A phenylalanine on a strand near the start of the chain is the most distinctive residue of this site on large ribosomal subunit protein eL31, from Sulfolobaceae. All structures and binding changes described here were computed with a model, not measured.

Target sequence: MKEKDNFEMVINFKRAFMGRRNQRTKRAIKMIRNIVQRHFGAEKVIIDPLLAKSITYNGRDKIVRKVRVAVKKIGEKTYLVRLALKSE

The starting binder, a helical minibinder of 89 residues: SIEEEILKRYLAKAREYRRKGLPLAKLGILQLKAAKEKGLSKKEVRRILRALAKVYEDSEDEAENFVESMLANFESDNLEKLIKEAENQ

Here is the predicted structure of the unmutated complex.
Amino acid sequence: MKEKDNFEMVINFKRAFMGRRNQRTKRAIKMIRNIVQRHFGAEKVIIDPLLAKSITYNGRDKIVRKVRVAVKKIGEKTYLVRLALKSE
Amino acid sequence: SIEEEILKRYLAKAREYRRKGLPLAKLGILQLKAAKEKGLSKKEVRRILRALAKVYEDSEDEAENFVESMLANFESDNLEKLIKEAENQ
Repeated sequence: MKEKDNFEMVINFKRAFMGRRNQRTKRAIKMIRNIVQRHFGAEKVIIDPLLAKSITYNGRDKIVRKVRVAVKKIGEKTYLVRLALKSE
Repeated sequence: SIEEEILKRYLAKAREYRRKGLPLAKLGILQLKAAKEKGLSKKEVRRILRALAKVYEDSEDEAENFVESMLANFESDNLEKLIKEAENQ
């Protein structure tokens, strides 16, 4: 059975690049949490480890510019955020 | 115009949602439904989303992320399921 009930989001990490470089990944993860909390009314946001790993590609101070994620409700006010698979 | 009719309908709700702290994703998806039913182009949908995002979001960066996120769902094969879920809430 296909998993097609995820809400897709594009998150630009422009604001995460502001400030100290060694905190970029931490700010990016916080940014994802805040967006999901704000847009879905989430109380708990679970970041898939694969997504967290995909944001950094050369240590903690190099992050992707933006990411496409999939947001799935997995409980009352609890959301799972995963890397979205792009068919193109 | 059709674009202006859709914006007027959803703008008041966006202000209410913002004021009450209600989750915005549902409203965004329902607006996409209206746009798709009326056959609006991607360019027209983007303009509507920008206007609504200025009401929803605290900053231009957050508004841009909202717009691009809604556009991703507008183009998604999953849009009809998302609409049904939004209507059931």

Each trial made one substitution in the working design, meaning the best variant so far, and was judged against it.

## Trial 1: Asn73Tyr

Asn73Tyr put an aromatic ring on the binder's fourth helix. The starting design could not be placed reliably on the target, so the asparagine's contacts were unknown. Predicted affinity was lower. The variant's placement was also uncertain, leaving the loss unexplained.

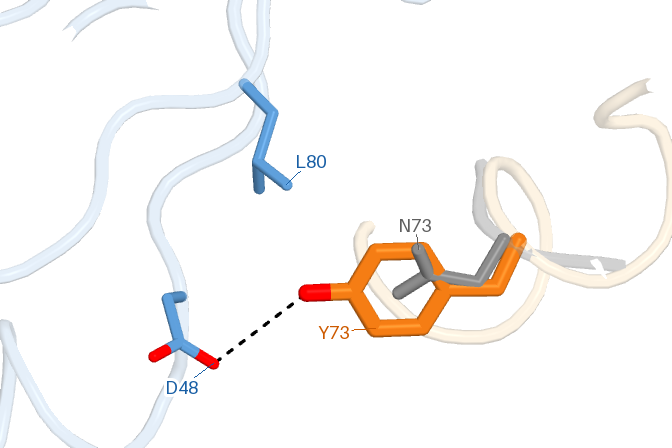
Asn73Tyr, with the old binder laid onto the new pose, the old side chain in gray, the new in orange, and target Asp48 and Leu80 in blue. Here and below, any dashes link polar atoms that lie close in one sampled model; only those that persist from model to model count as bonds in the text.

## Trial 2: Glu62Arg

Glu62Arg reversed a charge on the same helix, at a position with no assignable partners. The modelled interface was essentially unchanged and still poorly defined, so glutamate stayed.

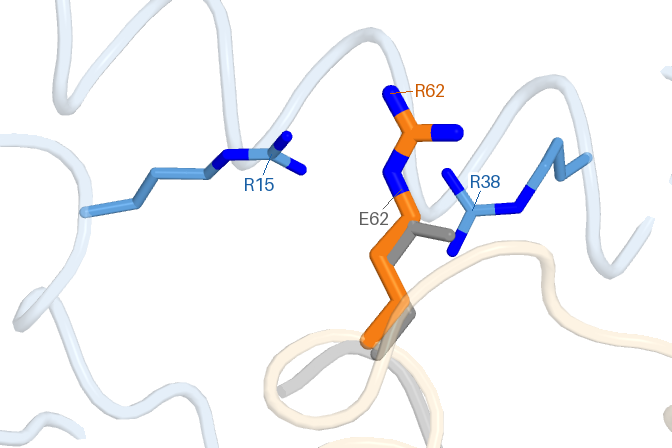
Glu62Arg with target Arg15 and Arg38.

## Trial 3: Ala25Tyr

In the second helix, Ala25Tyr greatly enlarged a side chain whose contacts were unknown. Predicted affinity held about level. No dependable pose emerged, and alanine was retained.

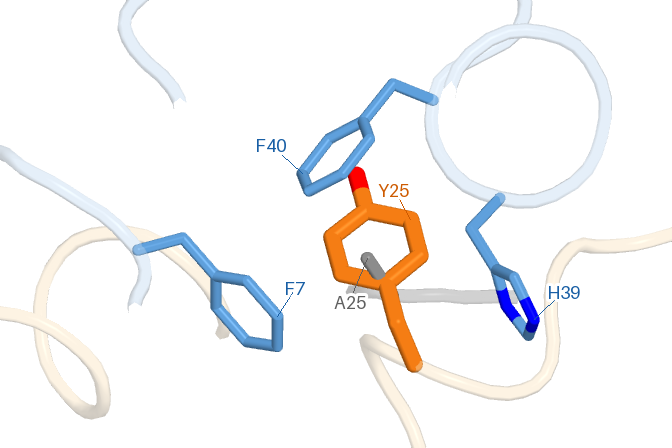
Ala25Tyr with target Phe7, His39 and Phe40.

## Trial 4: Asn78Thr

Asn78Thr exchanged a fifth-helix amide, with no established contacts, for a branched alcohol. The modelled interface deteriorated. Threonine generally suits helices poorly, but without a trustworthy pose the cause remained open.

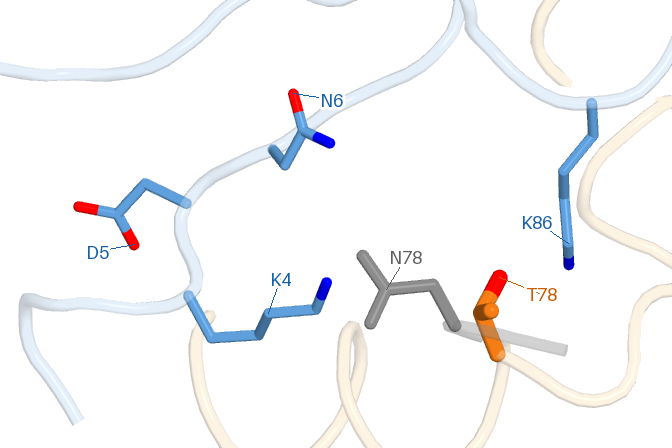
Asn78Thr with target Lys4, Asp5, Asn6 and Lys86.

## Trial 5: Arg18Lys

Arg18Lys preserved the positive charge at a first-helix position with no known target partner. It made no appreciable difference to predicted affinity. The binder's placement remained unsettled, and the substitution was set aside.

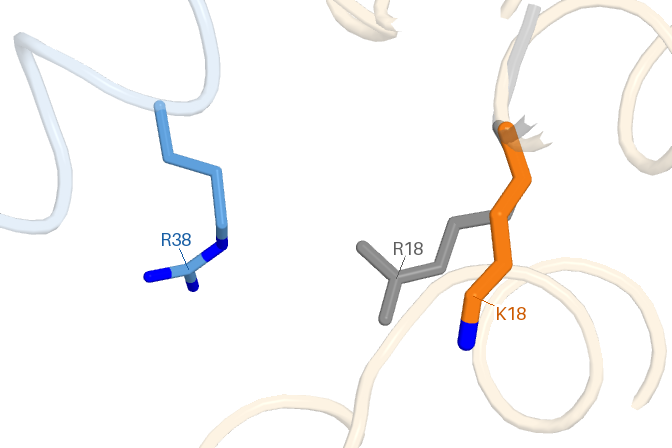
Arg18Lys with target Arg38.

## Trial 6: Ala25Glu

Ala25Glu introduced an acid in place of the second-helix alanine, whose surroundings were still undefined. Predicted affinity came out lower, again without a reliable pose. Since the larger tyrosine had been tolerated, charge was a likelier cause than size.

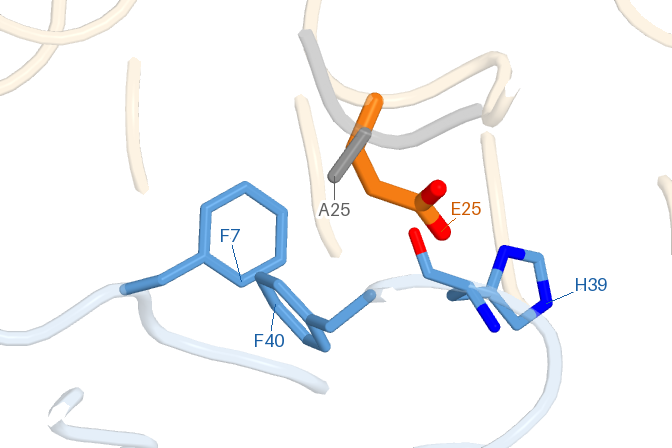
Ala25Glu with target Phe7, His39 and Phe40.

## Trial 7: Ala72Ile

Ala72Ile added hydrophobic bulk to the fourth helix, where the alanine had no assignable contacts. The modelled interface improved, and this variant became the working design.

The binder now had a well-defined pose, with its Ile72 resting against target Glu8 and Arg68. Both strand residues have hydrocarbon stems beneath their charged tips, which isoleucine probably covered better than a methyl group could.

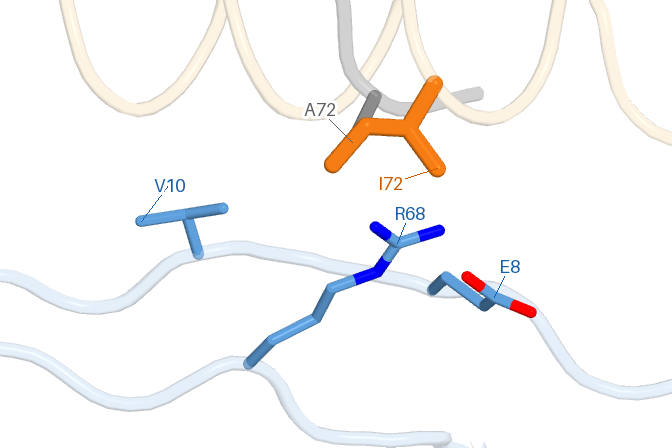
Ala72Ile with target Glu8, Val10 and Arg68.

## Trial 8: Leu24Pro

Leu24Pro altered the start of the second helix, where leucine only grazed target His39. Predicted affinity was about the same, so leucine stayed. The new proline lay against His39, but the binder's neighbouring Pro23 lost its contact with that residue, suggesting an even trade.

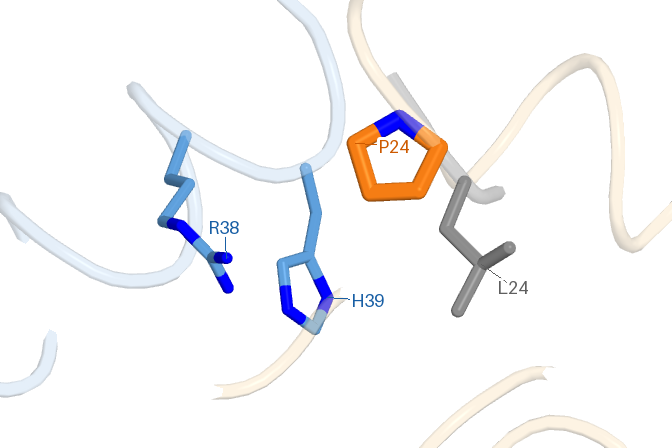
Leu24Pro with target Arg38 and His39.

## Trial 9: Ala25Asp

Ala25Asp replaced an alanine that now nestled against target His39 and Phe40 and shared a backbone-to-backbone hydrogen bond with His39. The modelled interface deteriorated, and the pose became uncertain.

Both acids had now fared poorly here, plausibly because a carboxylate is costly to strip of water beside aromatic rings. Tyrosine's neutral result fitted that reading, although it came from a design with no settled pose.

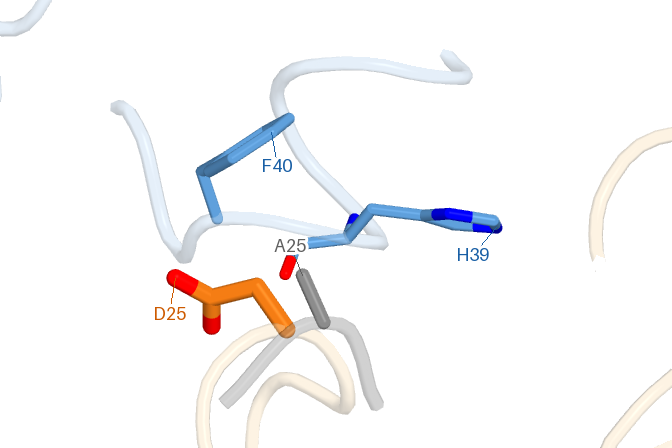
Ala25Asp with target His39 and Phe40.

## Trial 10: Asn65Lys

Asn65Lys placed a long, positive side chain on the fourth helix, where asparagine lightly brushed target Val10, Ile11 and Asn12. Predicted affinity was far lower. The binder could no longer be placed reliably, perhaps because lysine's length or charge did not suit a close approach to this strand.

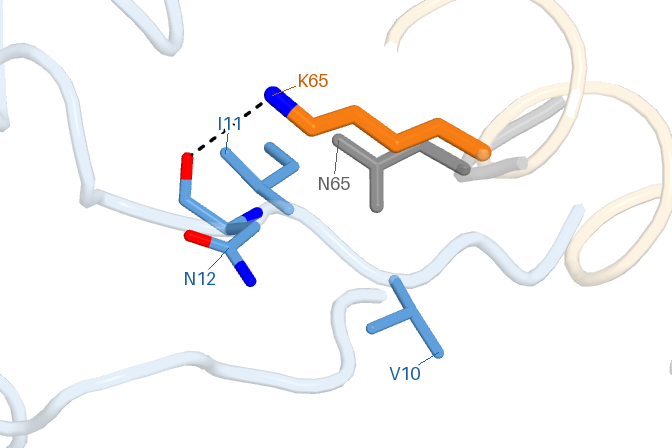
Asn65Lys with target Val10, Ile11 and Asn12.

## Trial 11: Asn65Asp

Asn65Asp gave a negative charge to the same position, keeping the shape of the residue that skimmed target Val10, Ile11 and Asn12. Predicted affinity was higher, and the substitution was carried forward.

Binder Asp65 pressed against target Asn12 and hydrogen-bonded to its backbone. A carboxylate readily accepts a bond from a backbone NH, which asparagine does more weakly and lysine's side chain cannot do, so this may explain the order of all three. Elsewhere, binder Leu24 gained a backbone-to-backbone bond with target His39, while binder Pro23 and Tyr56 lost their packing against His39 and Arg38, respectively.

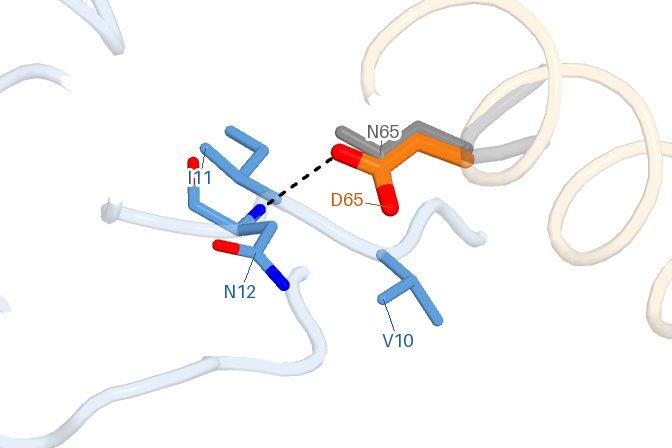
Asn65Asp with target Val10, Ile11 and Asn12.

## Trial 12: Glu68Phe

Glu68Phe replaced a fourth-helix glutamate that lay against target Val10 and formed a salt bridge with target Lys66. The modelled interface deteriorated, leaving no dependable pose. A ring might suit the valine, but it could not pair with the lysine, and that loss probably mattered.

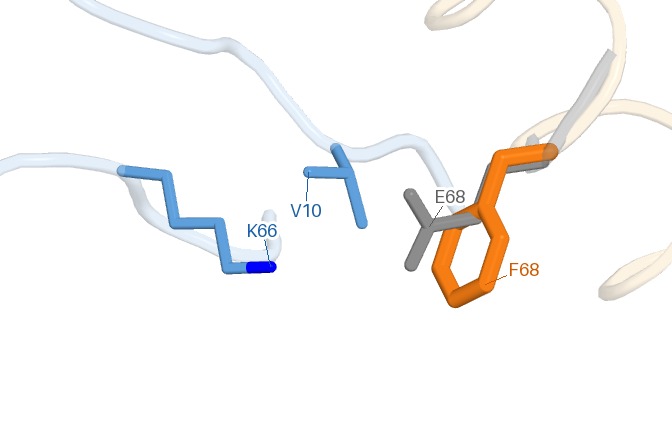
Glu68Phe with target Val10 and Lys66.

## Trial 13: Asn78Asp

Asn78Asp changed a fifth-helix residue that leaned on target Lys4 and hydrogen-bonded to its backbone. The result was lower predicted affinity. Aspartate made only a glancing contact with target Asn6. Together with the earlier threonine result, this suggested that the amide's reach and ability to donate a hydrogen bond were useful here.

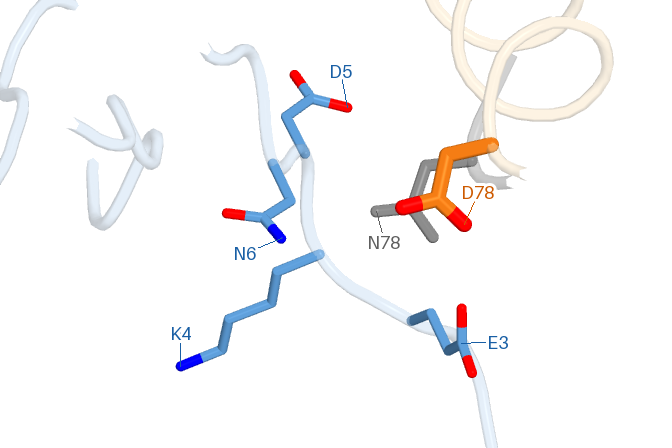
Asn78Asp with target Glu3, Lys4, Asp5 and Asn6.

## Trial 14: Ser69Thr

Ser69Thr added a methyl group to a fourth-helix serine that touched target Met9 and hydrogen-bonded to the backbone of target Val10. The modelled interface deteriorated.

Threonine kept both interactions and also reached target Phe7, while binder Lys81 lost its contact with target Asp5. The branch may have strained the helix or shifted a close fit, so that the added contact brought no net benefit.

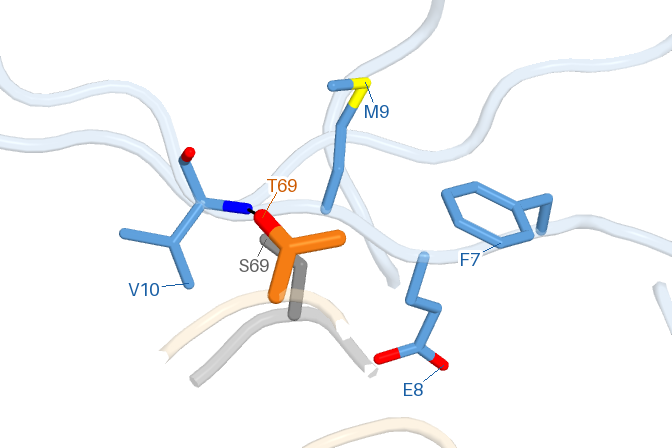
Ser69Thr with target Phe7, Glu8, Met9 and Val10.

## Trial 15: Asn73Arg

Asn73Arg lengthened and charged a fourth-helix residue that sat against target Phe7 and hydrogen-bonded to the backbone of target Glu8. Predicted affinity was much lower, and the pose lost its definition. Tyrosine had also been unfavorable, so this position probably needed a short polar group able to meet the strand's backbone without crowding it.

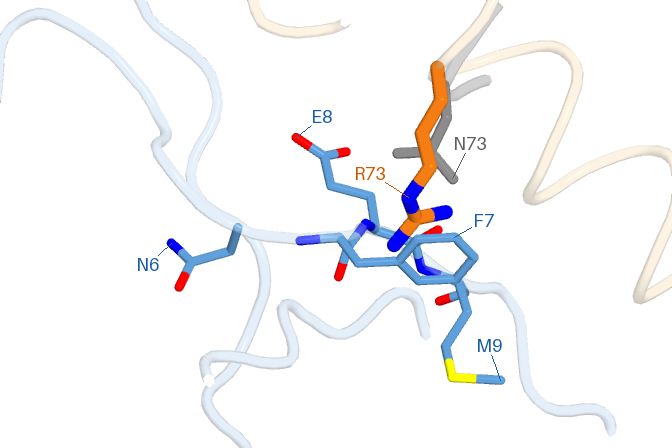
Asn73Arg, with the variant laid onto the earlier design's pose, beside target Asn6, Phe7, Glu8 and Met9.

## Trial 16: Tyr56Leu

In the third helix, Tyr56Leu put a smaller aliphatic side chain in place of a ring that scarcely reached target Arg38. The modelled interface improved greatly, and leucine joined the working design.

Leucine itself hardly touched Arg38 either. However, binder Glu62 gained a salt bridge with that arginine, while binder Asn78 lost its bond to the backbone of target Lys4. Removing the ring may have let the charges meet, though the contacts did not fully explain so large a gain.

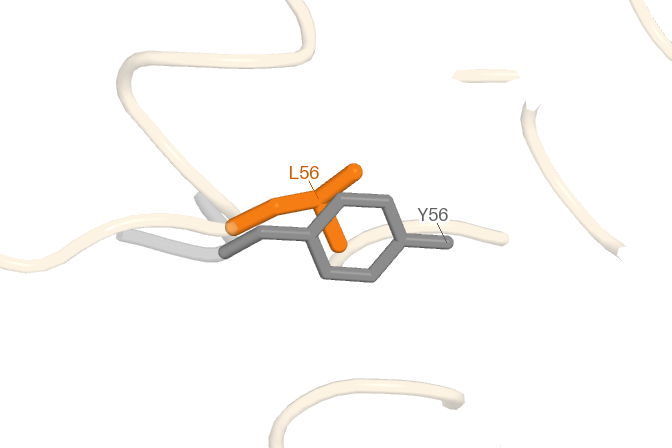
Tyr56Leu, with no target residue close enough to be drawn.

## Trial 17: Asp77Pro

Asp77Pro put a rigid residue into a binder loop, where aspartate made marginal contact with target Lys2. Predicted affinity hardly moved, and aspartate was kept. Proline had no consistent target partner, suggesting that this position contributed little to the interface.

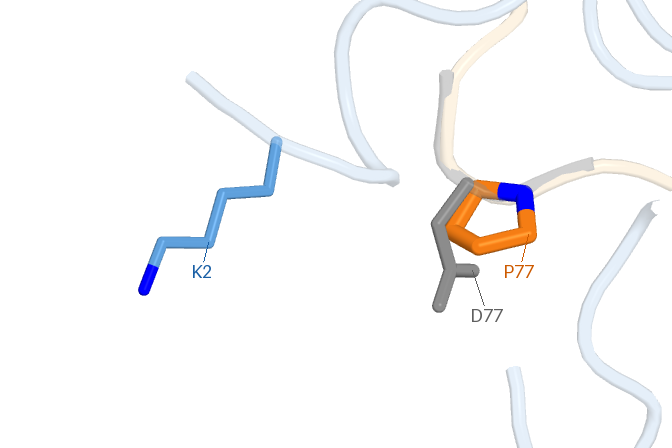
Asp77Pro with target Lys2.

## The final design

The best design came from trial 16 and combined Tyr56Leu, Asn65Asp and Ala72Ile. Its predicted affinity was far higher than that of the start, and its interface was modelled with confidence.

Final sequence: SIEEEILKRYLAKAREYRRKGLPLAKLGILQLKAAKEKGLSKKEVRRILRALAKVLEDSEDEAEDFVESMLINFESDNLEKLIKEAENQ

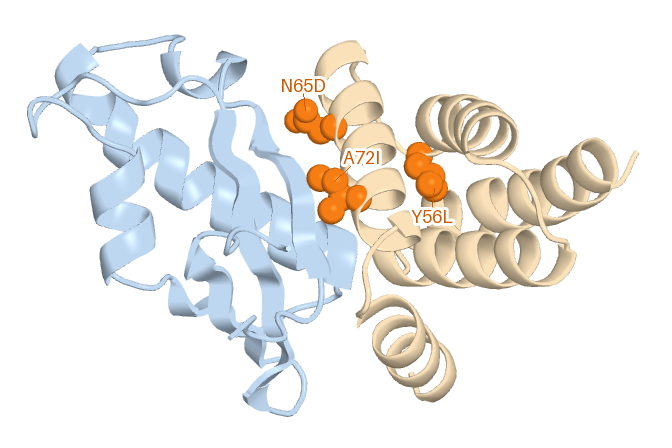
The whole final complex, with the target in pale blue, the binder in pale orange and the side chains that differ from the start as orange spheres.

## What this target wants

The predictions favored a helix laid along the target strand from Phe7 to Asn12, with short polar side chains bonding to its backbone. Binder Asp65, Ser69 and Asn73 did this at target Asn12, Val10 and Glu8, respectively. Beside them, binder position 72 suited a hydrophobic residue against target Glu8 and Arg68, and position 68 an acid facing target Lys66.

A second patch centred on the target's aromatic rings. Binder Leu24 and Ala25 made backbone bonds with target His39, while binder Ala25, Ile29, Met70 and Leu82 gathered around target Phe7. Nearby, binder Glu57, Asp61 and Glu62 paired with the target's basic group of Lys14, Arg15 and Arg38. Several of these binder positions were never varied, so their individual worth remained untested. Leucine was strongly preferred to tyrosine at binder position 56, probably through an indirect effect.

On the binder, the predictions argued against acids at position 25, lysine at 65, phenylalanine at 68, threonine at 69 and large side chains at 73. They also favored asparagine over threonine or aspartate at 78, although its backbone bond to the target was absent from the final design.